Side-chain replacements in a nanobody against a PARP-type domain-containing protein

Target, a PARP-type domain-containing protein from Flavobacteriaceae: METIQSPTETKAIKDHKCDFCLGKIEKGTKYIKSVHKYDDIYSWKTHKQCSEIVSKLKMYDLCDEGVTTDNFIETIKEEYSDLMSNNQNEIYESKDFVLPNFQGQLQFVLSHYGVS

Starting nanobody, numbered sequentially along the chain: QVQLQESGGGLVQPGGSLRLSCTASESLSSFGFMGWYRQISGKERELVARIDIRKGTIDYSDSVKGRFTITRDNTKNTVYLQMNSLKRGDTAVYYCNAFLLKTLDDSLIWGQGTQVTVSS

Modelled complex:
């Protein structure tokens, strides 16, 4: 894989799907875009916060071939699991606990690291 | 679908021991944590013991520390709960659970539960 355009902040002129979290990048918001070549040329579009958490968790140190959707998701979920271990009284003893979906797990991790 | 299969429950006298097993249908490396919860009749489900699969960190509830031990065998995809010095207050349905790392949603899976009864 070759990087043709380095990650650059861009304003969305339409809705996009974040290639890290699979969530929506809303029209009118700023996001991170890069352009790559493998067999074909393709763009990689991510929320600013998803790109930021990749750096804060040093995900590129874990992956020789770069950070993919799948290893981003796995890394976020592993971090969520670790953080939930540290917040255990709420989880351990409440029948009202409901495990959030992936977007909720991601938001919990983002908040812990001060990513907005 | 990933499944958890529990075994080892039963009837035991106070002071006795039991060993619970929970076997996953895939490698334990697919999980962030696995653990044991219990539901005492008329009460909320509560943590008994949990292990972080990748870091090896273990948490016990205060009510079982020193009496219960969680261990694992990665080659058998199995987590164990050794329960010693059992008390009548340990009578409950015991559930194994696991947190899946590779799924977006429905990440927490549960076994069907196994009854442990401590009675003379």
């Amino acid at each position: 894989m070759e990087t043709i355009q380095s990650p650059t902040e861009t304003k969305a002129i339409k809705d996009h799907k974040c290639d890290f979290c699979l969530g929506k990048i809303e029209k009118g918001t700023k996001y991170i875009k890069s352009v790559h070549k493998y067999d074909d040329i393709y763009s990689w579009k991510t929320h600013k916060q998803c790109s930021e958490i990749v750096s804060k968790l040093k995900m590129y140190d874990l992956c020789d071939e770069g950070v993919t959707t799948d290893n981003f998701i796995e890394t976020i979920k592993e971090e969520y699991s670790d953080l939930m271990s540290n917040n255990q009284n709420e989880i351990y003893e409440s029948k009202d606990f409901v495990l959030p979906n992936f977007q909720g797990q991601l938001q919990f991790v983002l908040s812990h690291y001060g990513v907005s | 679908q990933v499944q958890l299969q529990e075994s080892g429950g039963g009837l035991v006298q106070p002071g006795g021991s039991l060993r619970l097993s929970c076997t996953a249908s895939e490698s334990l490396s697919s999980f962030g944590f696995m653990g044991w919860y219990r539901q005492i009749s008329g009460k909320e489900r509560e943590l008994v013991a949990r292990i972080d699969i990748r870091k090896g960190t273990i948490d016990y509830s205060d009510s079982v520390k020193g009496r219960f031990t969680i261990t694992r065998d990665n080659t058998k995809n199995t987590v164990y709960l050794q329960m010693n010095s059992l008390k009548r207050g340990d009578t409950a349905v015991y559930y194994c659970n696991a947190f899946l790392l590779k799924t977006l949603d429905d990440s927490l899976i549960w076994g069907q539960g196994t009854q442990v009864t401590v009675s003379s």

All structures and binding outcomes here were computed, and none was checked by experiment.

1. Phe33Tyr/Arg54His ranked far worse than the starting design, the initial reference. Arg54 in CDR2 had formed salt bridges with target Glu74 and Glu78, while Phe33 in CDR1 only grazed target Ser81. The variant had no reliable pose. A shorter, mostly neutral histidine would serve those acids poorly, though the tyrosine may also have contributed.

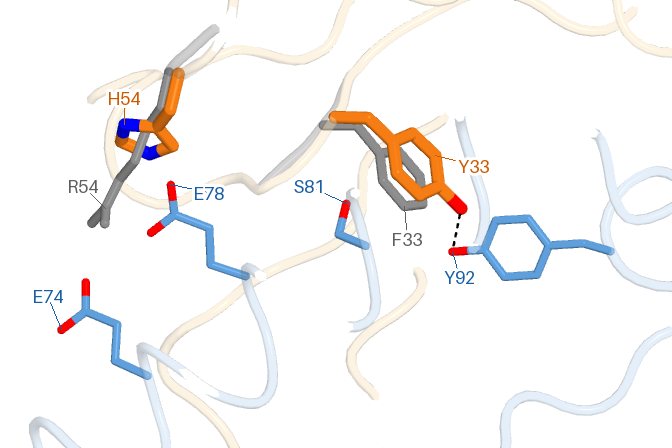
Phe33Tyr/Arg54His near target Glu74, Glu78 and Ser81, with old side chains gray, new ones orange and target residues blue. These views use one predicted model apiece and draw its polar contacts as dashes; the text goes by what most predictions agree on, which may be fewer bonds.

2. Gly32Ser/Arg54Lys was a poorer predicted binder. Ser32 in CDR1 added hydrogen bonds to target Glu78 and Ser81, but Lys54 lost arginine's salt bridges and just brushed Glu78. Binder Lys55 also stopped packing on target Asp82. Positive charge alone may have been insufficient without arginine's broad guanidinium group.

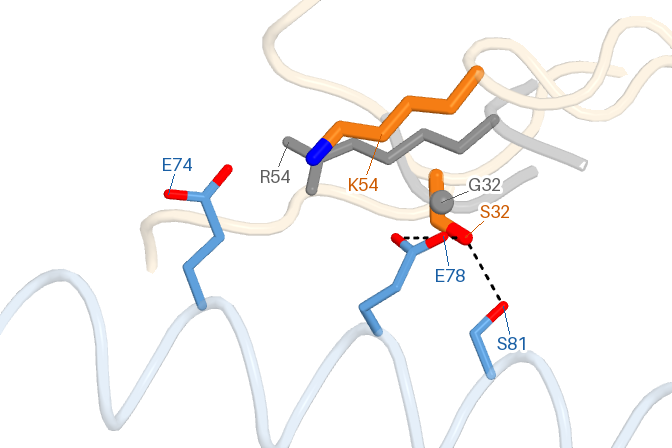
Gly32Ser/Arg54Lys with target Glu74, Glu78 and Ser81.

3. With Lys102Glu/Thr103Ser/Leu104Ile in CDR3, computed binding fell sharply. Lys102 had rested on target Glu74, the Thr103 backbone had hydrogen-bonded to target Lys77, and Leu104 had packed on target Ile73 and Phe102. No dependable pose emerged. Repulsion between the new glutamate and Glu74 was one plausible cause.

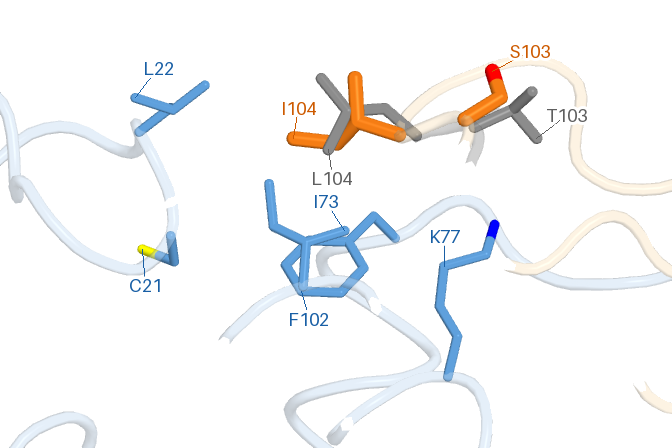
Thr103Ser and Leu104Ile with target Ile73, Lys77 and Phe102.

4. Phe33Ile/Leu100Thr ranked better and became the reference. Ile33 packed on target Ile91, a natural hydrophobic pairing, while Thr100 in CDR3 kept the backbone hydrogen bond to target Lys77. Elsewhere, binder Glu44 and Lys102 gained salt bridges with target Lys95 and Glu74, respectively, and binder Arg50 bonded to the backbone of target Asn89. Neither replacement could be credited separately.

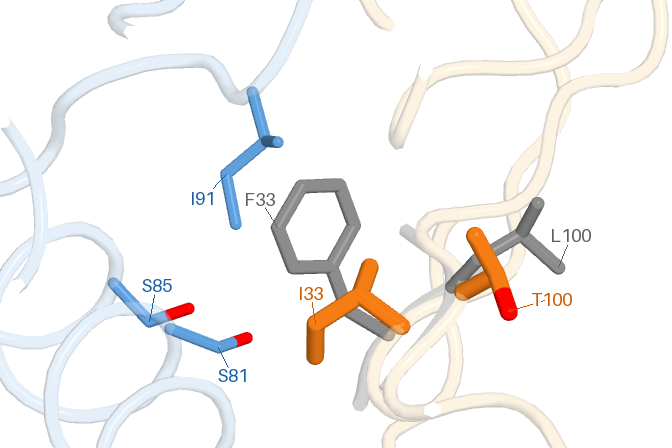
Phe33Ile/Leu100Thr with target Ser81, Ser85 and Ile91.

5. Arg50Lys/Asn97Ser was a much poorer predicted binder. Arg50 in CDR2 had supplied the bond to target Asn89, and Asn97 in CDR3 had lightly touched target Ile91 and Tyr92. The variant could not be placed with confidence, and such modest contacts did not readily explain the drop.

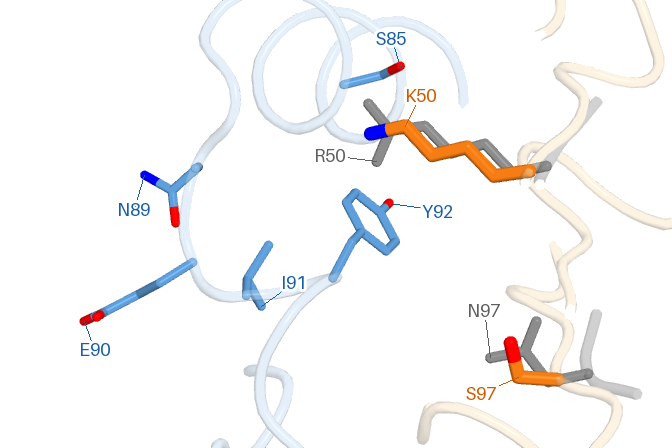
Arg50Lys/Asn97Ser with target Asn89, Ile91 and Tyr92.

6. Asp52Arg raised computed binding and was carried into the reference. Asp52 in CDR2 had sat close to target Asp82, like charge against like. Arginine formed a salt bridge there and hydrogen-bonded to target Ser85. Binder Ile33 and Tyr37 gained packing on target Ser81 and Glu93, respectively, although the recent Glu44 and Arg50 bonds disappeared. Turning repulsion into attraction probably drove the gain from this lone replacement.

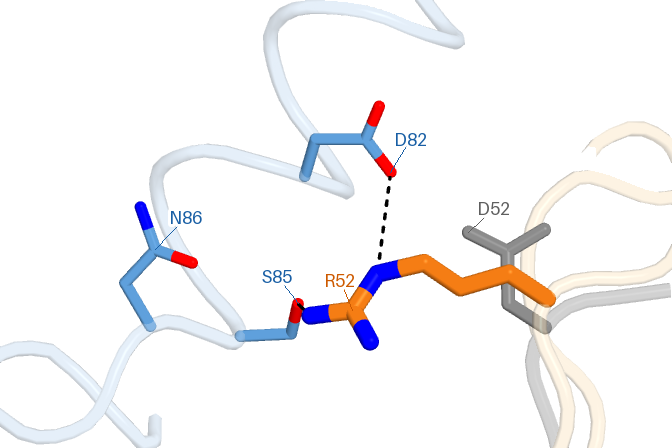
Asp52Arg with target Asp82, Ser85 and Asn86.

7. Phe99Leu/Leu104Ile/Ser107Glu, all in CDR3, ranked far worse. Phe99 had lain against target Lys77, Tyr80, Ser81 and Leu99, and Ser107 had hydrogen-bonded to target Lys77 and Gln105. Leu104 had both packed on target Phe102 and bonded to its backbone. No trustworthy pose remained, perhaps because a smaller residue at 99 and a differently branched one at 104 fitted those surfaces badly.

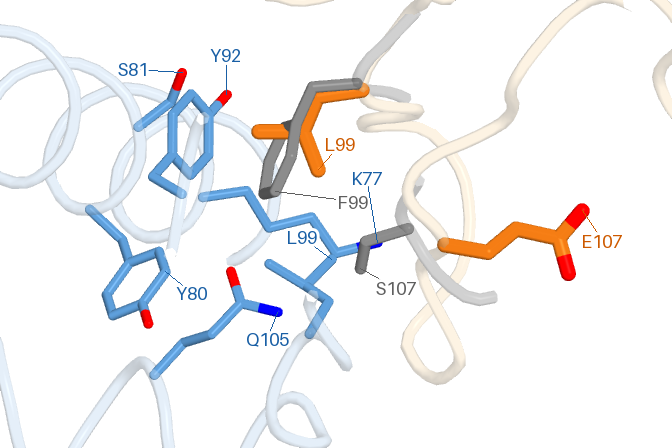
Phe99Leu and Ser107Glu with target Lys77, Tyr80, Leu99 and Gln105.

8. Computed binding dropped steeply for Leu101Arg/Leu104Phe. Leu101 in CDR3 had packed along target Glu74, Lys77 and Glu78, whose side chains have nonpolar stems beneath their charged tips. The variant's position was uncertain. Arginine might have fitted poorly beside Lys77 despite the nearby acids, or phenylalanine might have crowded target Ile73 and Phe102.

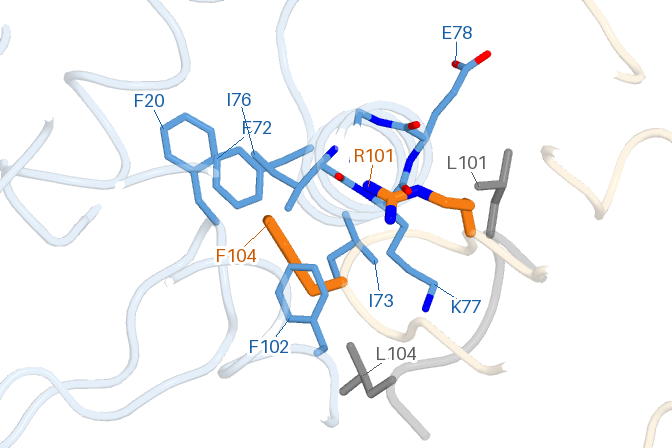
Leu101Arg/Leu104Phe laid onto the earlier design's pose, with target Ile73, Lys77, Glu78 and Phe102.

9. Asn97Ala/Phe99Tyr/Ser107Gln also ranked far below the reference, with no convincing pose. Asn97 had only skimmed target Tyr92, so the other sites seemed likelier causes. Tyrosine added a hydroxyl to the closely packed ring at 99, and glutamine may have been too long where serine had met target Lys77 and Gln105.

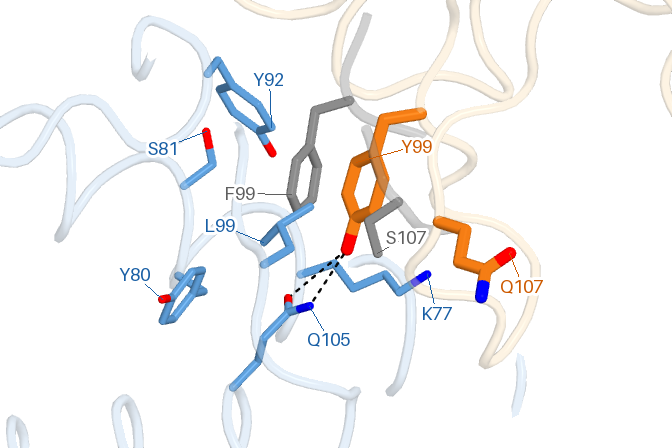
Phe99Tyr and Ser107Gln with target Lys77, Tyr80, Leu99 and Gln105.

10. Phe99Leu/Leu108Arg proved a far poorer predicted binder. Leucine at 99 made only glancing contact with target Ser81 and Leu99, where the ring had packed broadly. Arg108 in CDR3 still lay on target Tyr92 and bonded to its backbone, but gave up leucine's packing on target Leu99. Binder Arg50 gained a salt bridge with target Glu93. The new polar contacts apparently could not offset the lost packing.

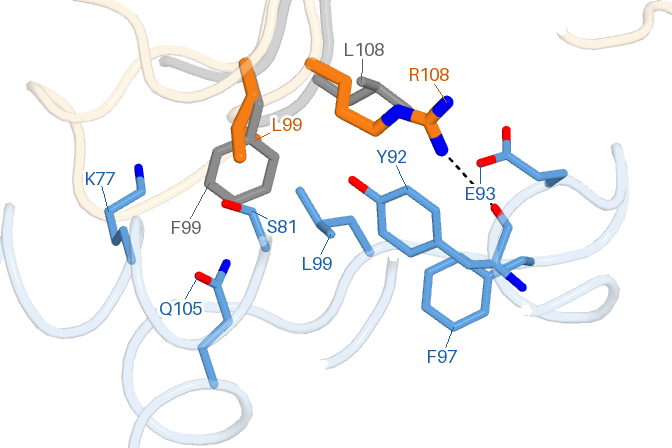
Phe99Leu/Leu108Arg with target Ser81, Tyr92, Glu93 and Leu99.

11. Arg52Leu/Leu101Arg/Ser107Ala sent computed binding far down and left no credible pose. Leucine could not reproduce Arg52's bonds to target Asp82 and Ser85, alanine lacked serine's hydroxyl, and a charge again replaced the Leu101 packing against target Lys77. Their shares of the loss could not be separated.

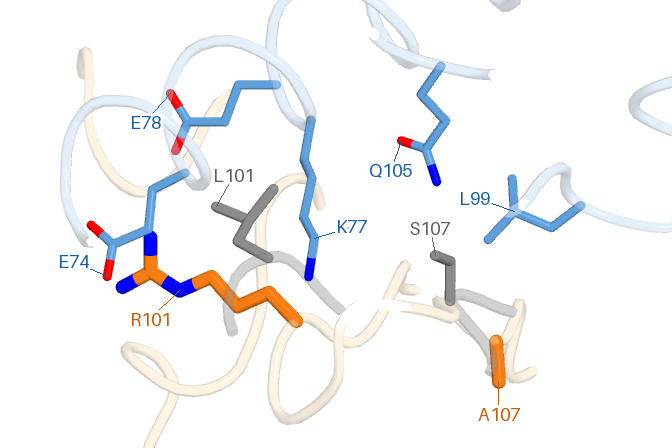
Leu101Arg and Ser107Ala with target Glu74, Lys77, Glu78 and Gln105.

12. Leu104Gln/Leu108Ala ranked much worse. Leu104 had covered target Ile73 and Phe102, and Leu108 had covered target Tyr92 and Leu99. The variant found no clear placement, plausibly because a polar amide and a small methyl group were poor substitutes on these hydrophobic patches.

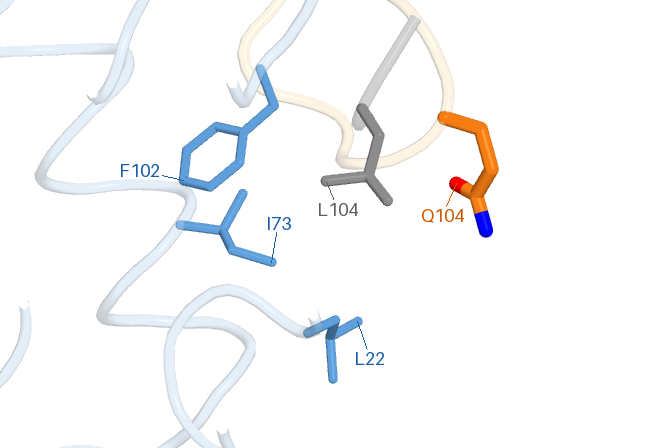
Leu104Gln with target Leu22, Ile73 and Phe102.

13. Arg54Glu/Leu101Ser/Leu104Gly was another far poorer predicted binder without a reliable pose. An acid replaced the arginine that had paired with target Glu74 and lain on Glu78, while serine and glycine removed leucine bulk from target Lys77, Ile73 and Phe102. Repulsion and lost packing could both have mattered.

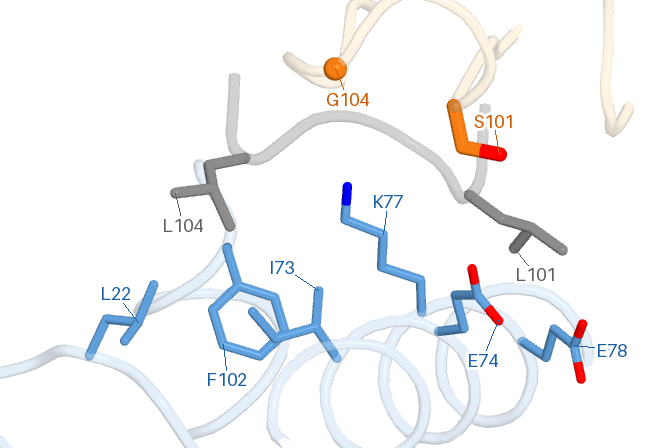
Leu101Ser and Leu104Gly with target Ile73, Glu74, Lys77 and Phe102.

14. For Arg52Lys/Phe99Asp, computed binding went down heavily, and the pose was unresolved. Lysine kept a charge suited to target Asp82, though with less hydrogen-bonding capacity. Aspartate seemed the harsher change, putting a small acid where the ring had met target Tyr80 and Leu99.

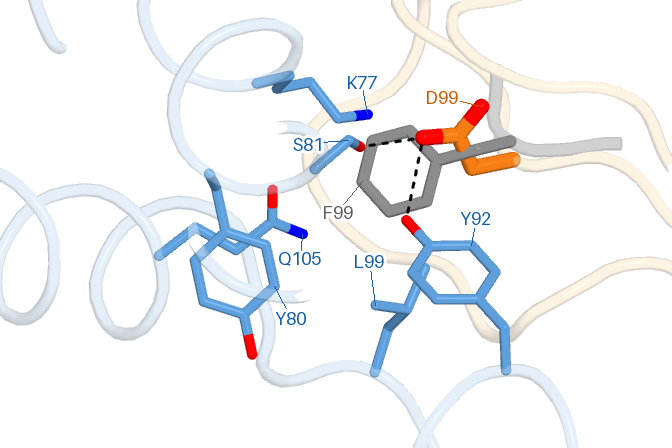
Phe99Asp with target Lys77, Tyr80, Ser81 and Leu99.

15. Ser107Glu alone ranked worse. Serine's hydrogen bonds to target Lys77 and Gln105 gave way to a faint contact with target Leu99, with no salt bridge to Lys77. Binder Phe99 also lost its packing on target Tyr80, suggesting that the longer, charged side chain disturbed the loop's fit.

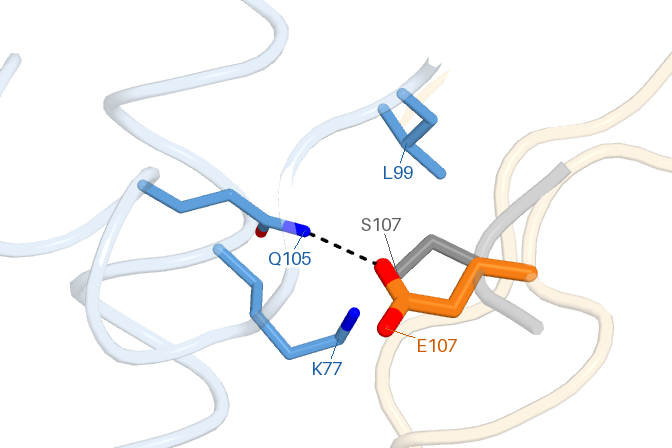
Ser107Glu with target Lys77, Leu99 and Gln105.

16. Thr100Leu/Asp106Gly/Ser107Gly was a better predicted binder and became the reference. Asp106 in CDR3 had made no lasting contact, whereas the Gly106 backbone hydrogen-bonded to target Lys77. The restored Leu100 and the new Gly107 only brushed the target, and binder positions 100, 103, 104 and 107 lost their hydrogen bonds to it. In exchange, binder Asp105 packed on target Asn101 and bonded to the Phe102 backbone, and binder Leu108 packed on target Ile91. The flexible glycines may have let CDR3 settle differently, but no replacement was isolated.

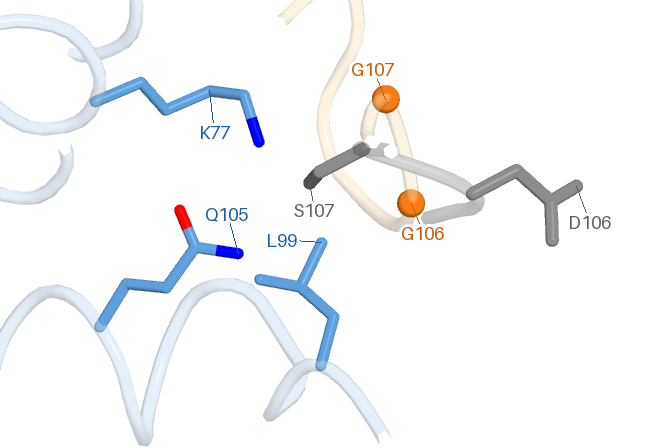
Asp106Gly and Ser107Gly with target Lys77, Leu99 and Gln105.

The design from trial 16 was the best overall, ranking far above the start with a confidently predicted interface. It carried Phe33Ile/Asp52Arg/Asp106Gly/Ser107Gly.

Final nanobody: QVQLQESGGGLVQPGGSLRLSCTASESLSSFGIMGWYRQISGKERELVARIRIRKGTIDYSDSVKGRFTITRDNTKNTVYLQMNSLKRGDTAVYYCNAFLLKTLDGGLIWGQGTQVTVSS

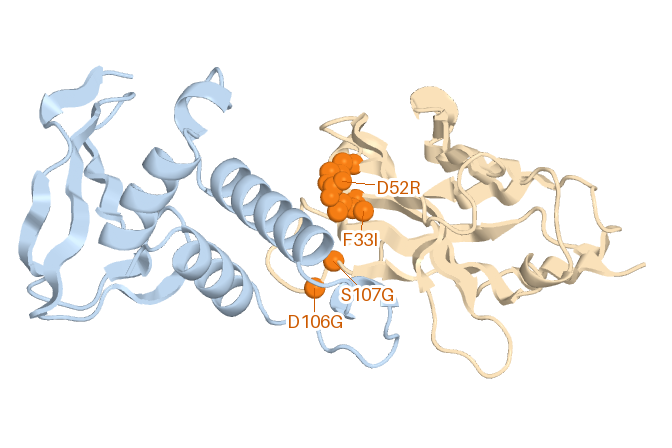
The final complex, with the target pale blue, the binder pale orange and side chains that differ from the start as orange spheres.

The predictions favored positive side chains facing the target's acidic helical surface: binder Arg52 and Lys55 at Asp82, and binder Arg54 and Lys102 at Glu74. Asp52Arg was the only gain traced to a single replacement. In CDR3 they favored Phe99 against target Lys77, Ser81 and Leu99, Leu101 along target Glu74, Lys77 and Glu78, Leu104 on target Ile73 and Phe102, and Leu108 on target Ile91. Glycines at 106 and 107 suited a loop that met target Lys77 through its backbone, while framework Tyr37, Arg45 and Trp110 packed around target Tyr92, Glu93 and Lys95.

The changes to avoid, by these predictions, were acids facing target Glu74, Glu78 or Asp82, and glutamate at binder position 107. Every variant that altered binder Arg54, Phe99, Leu101, Leu104 or Leu108 also ranked worse, even with conservative replacements, although each of those verdicts came from a combination of changes.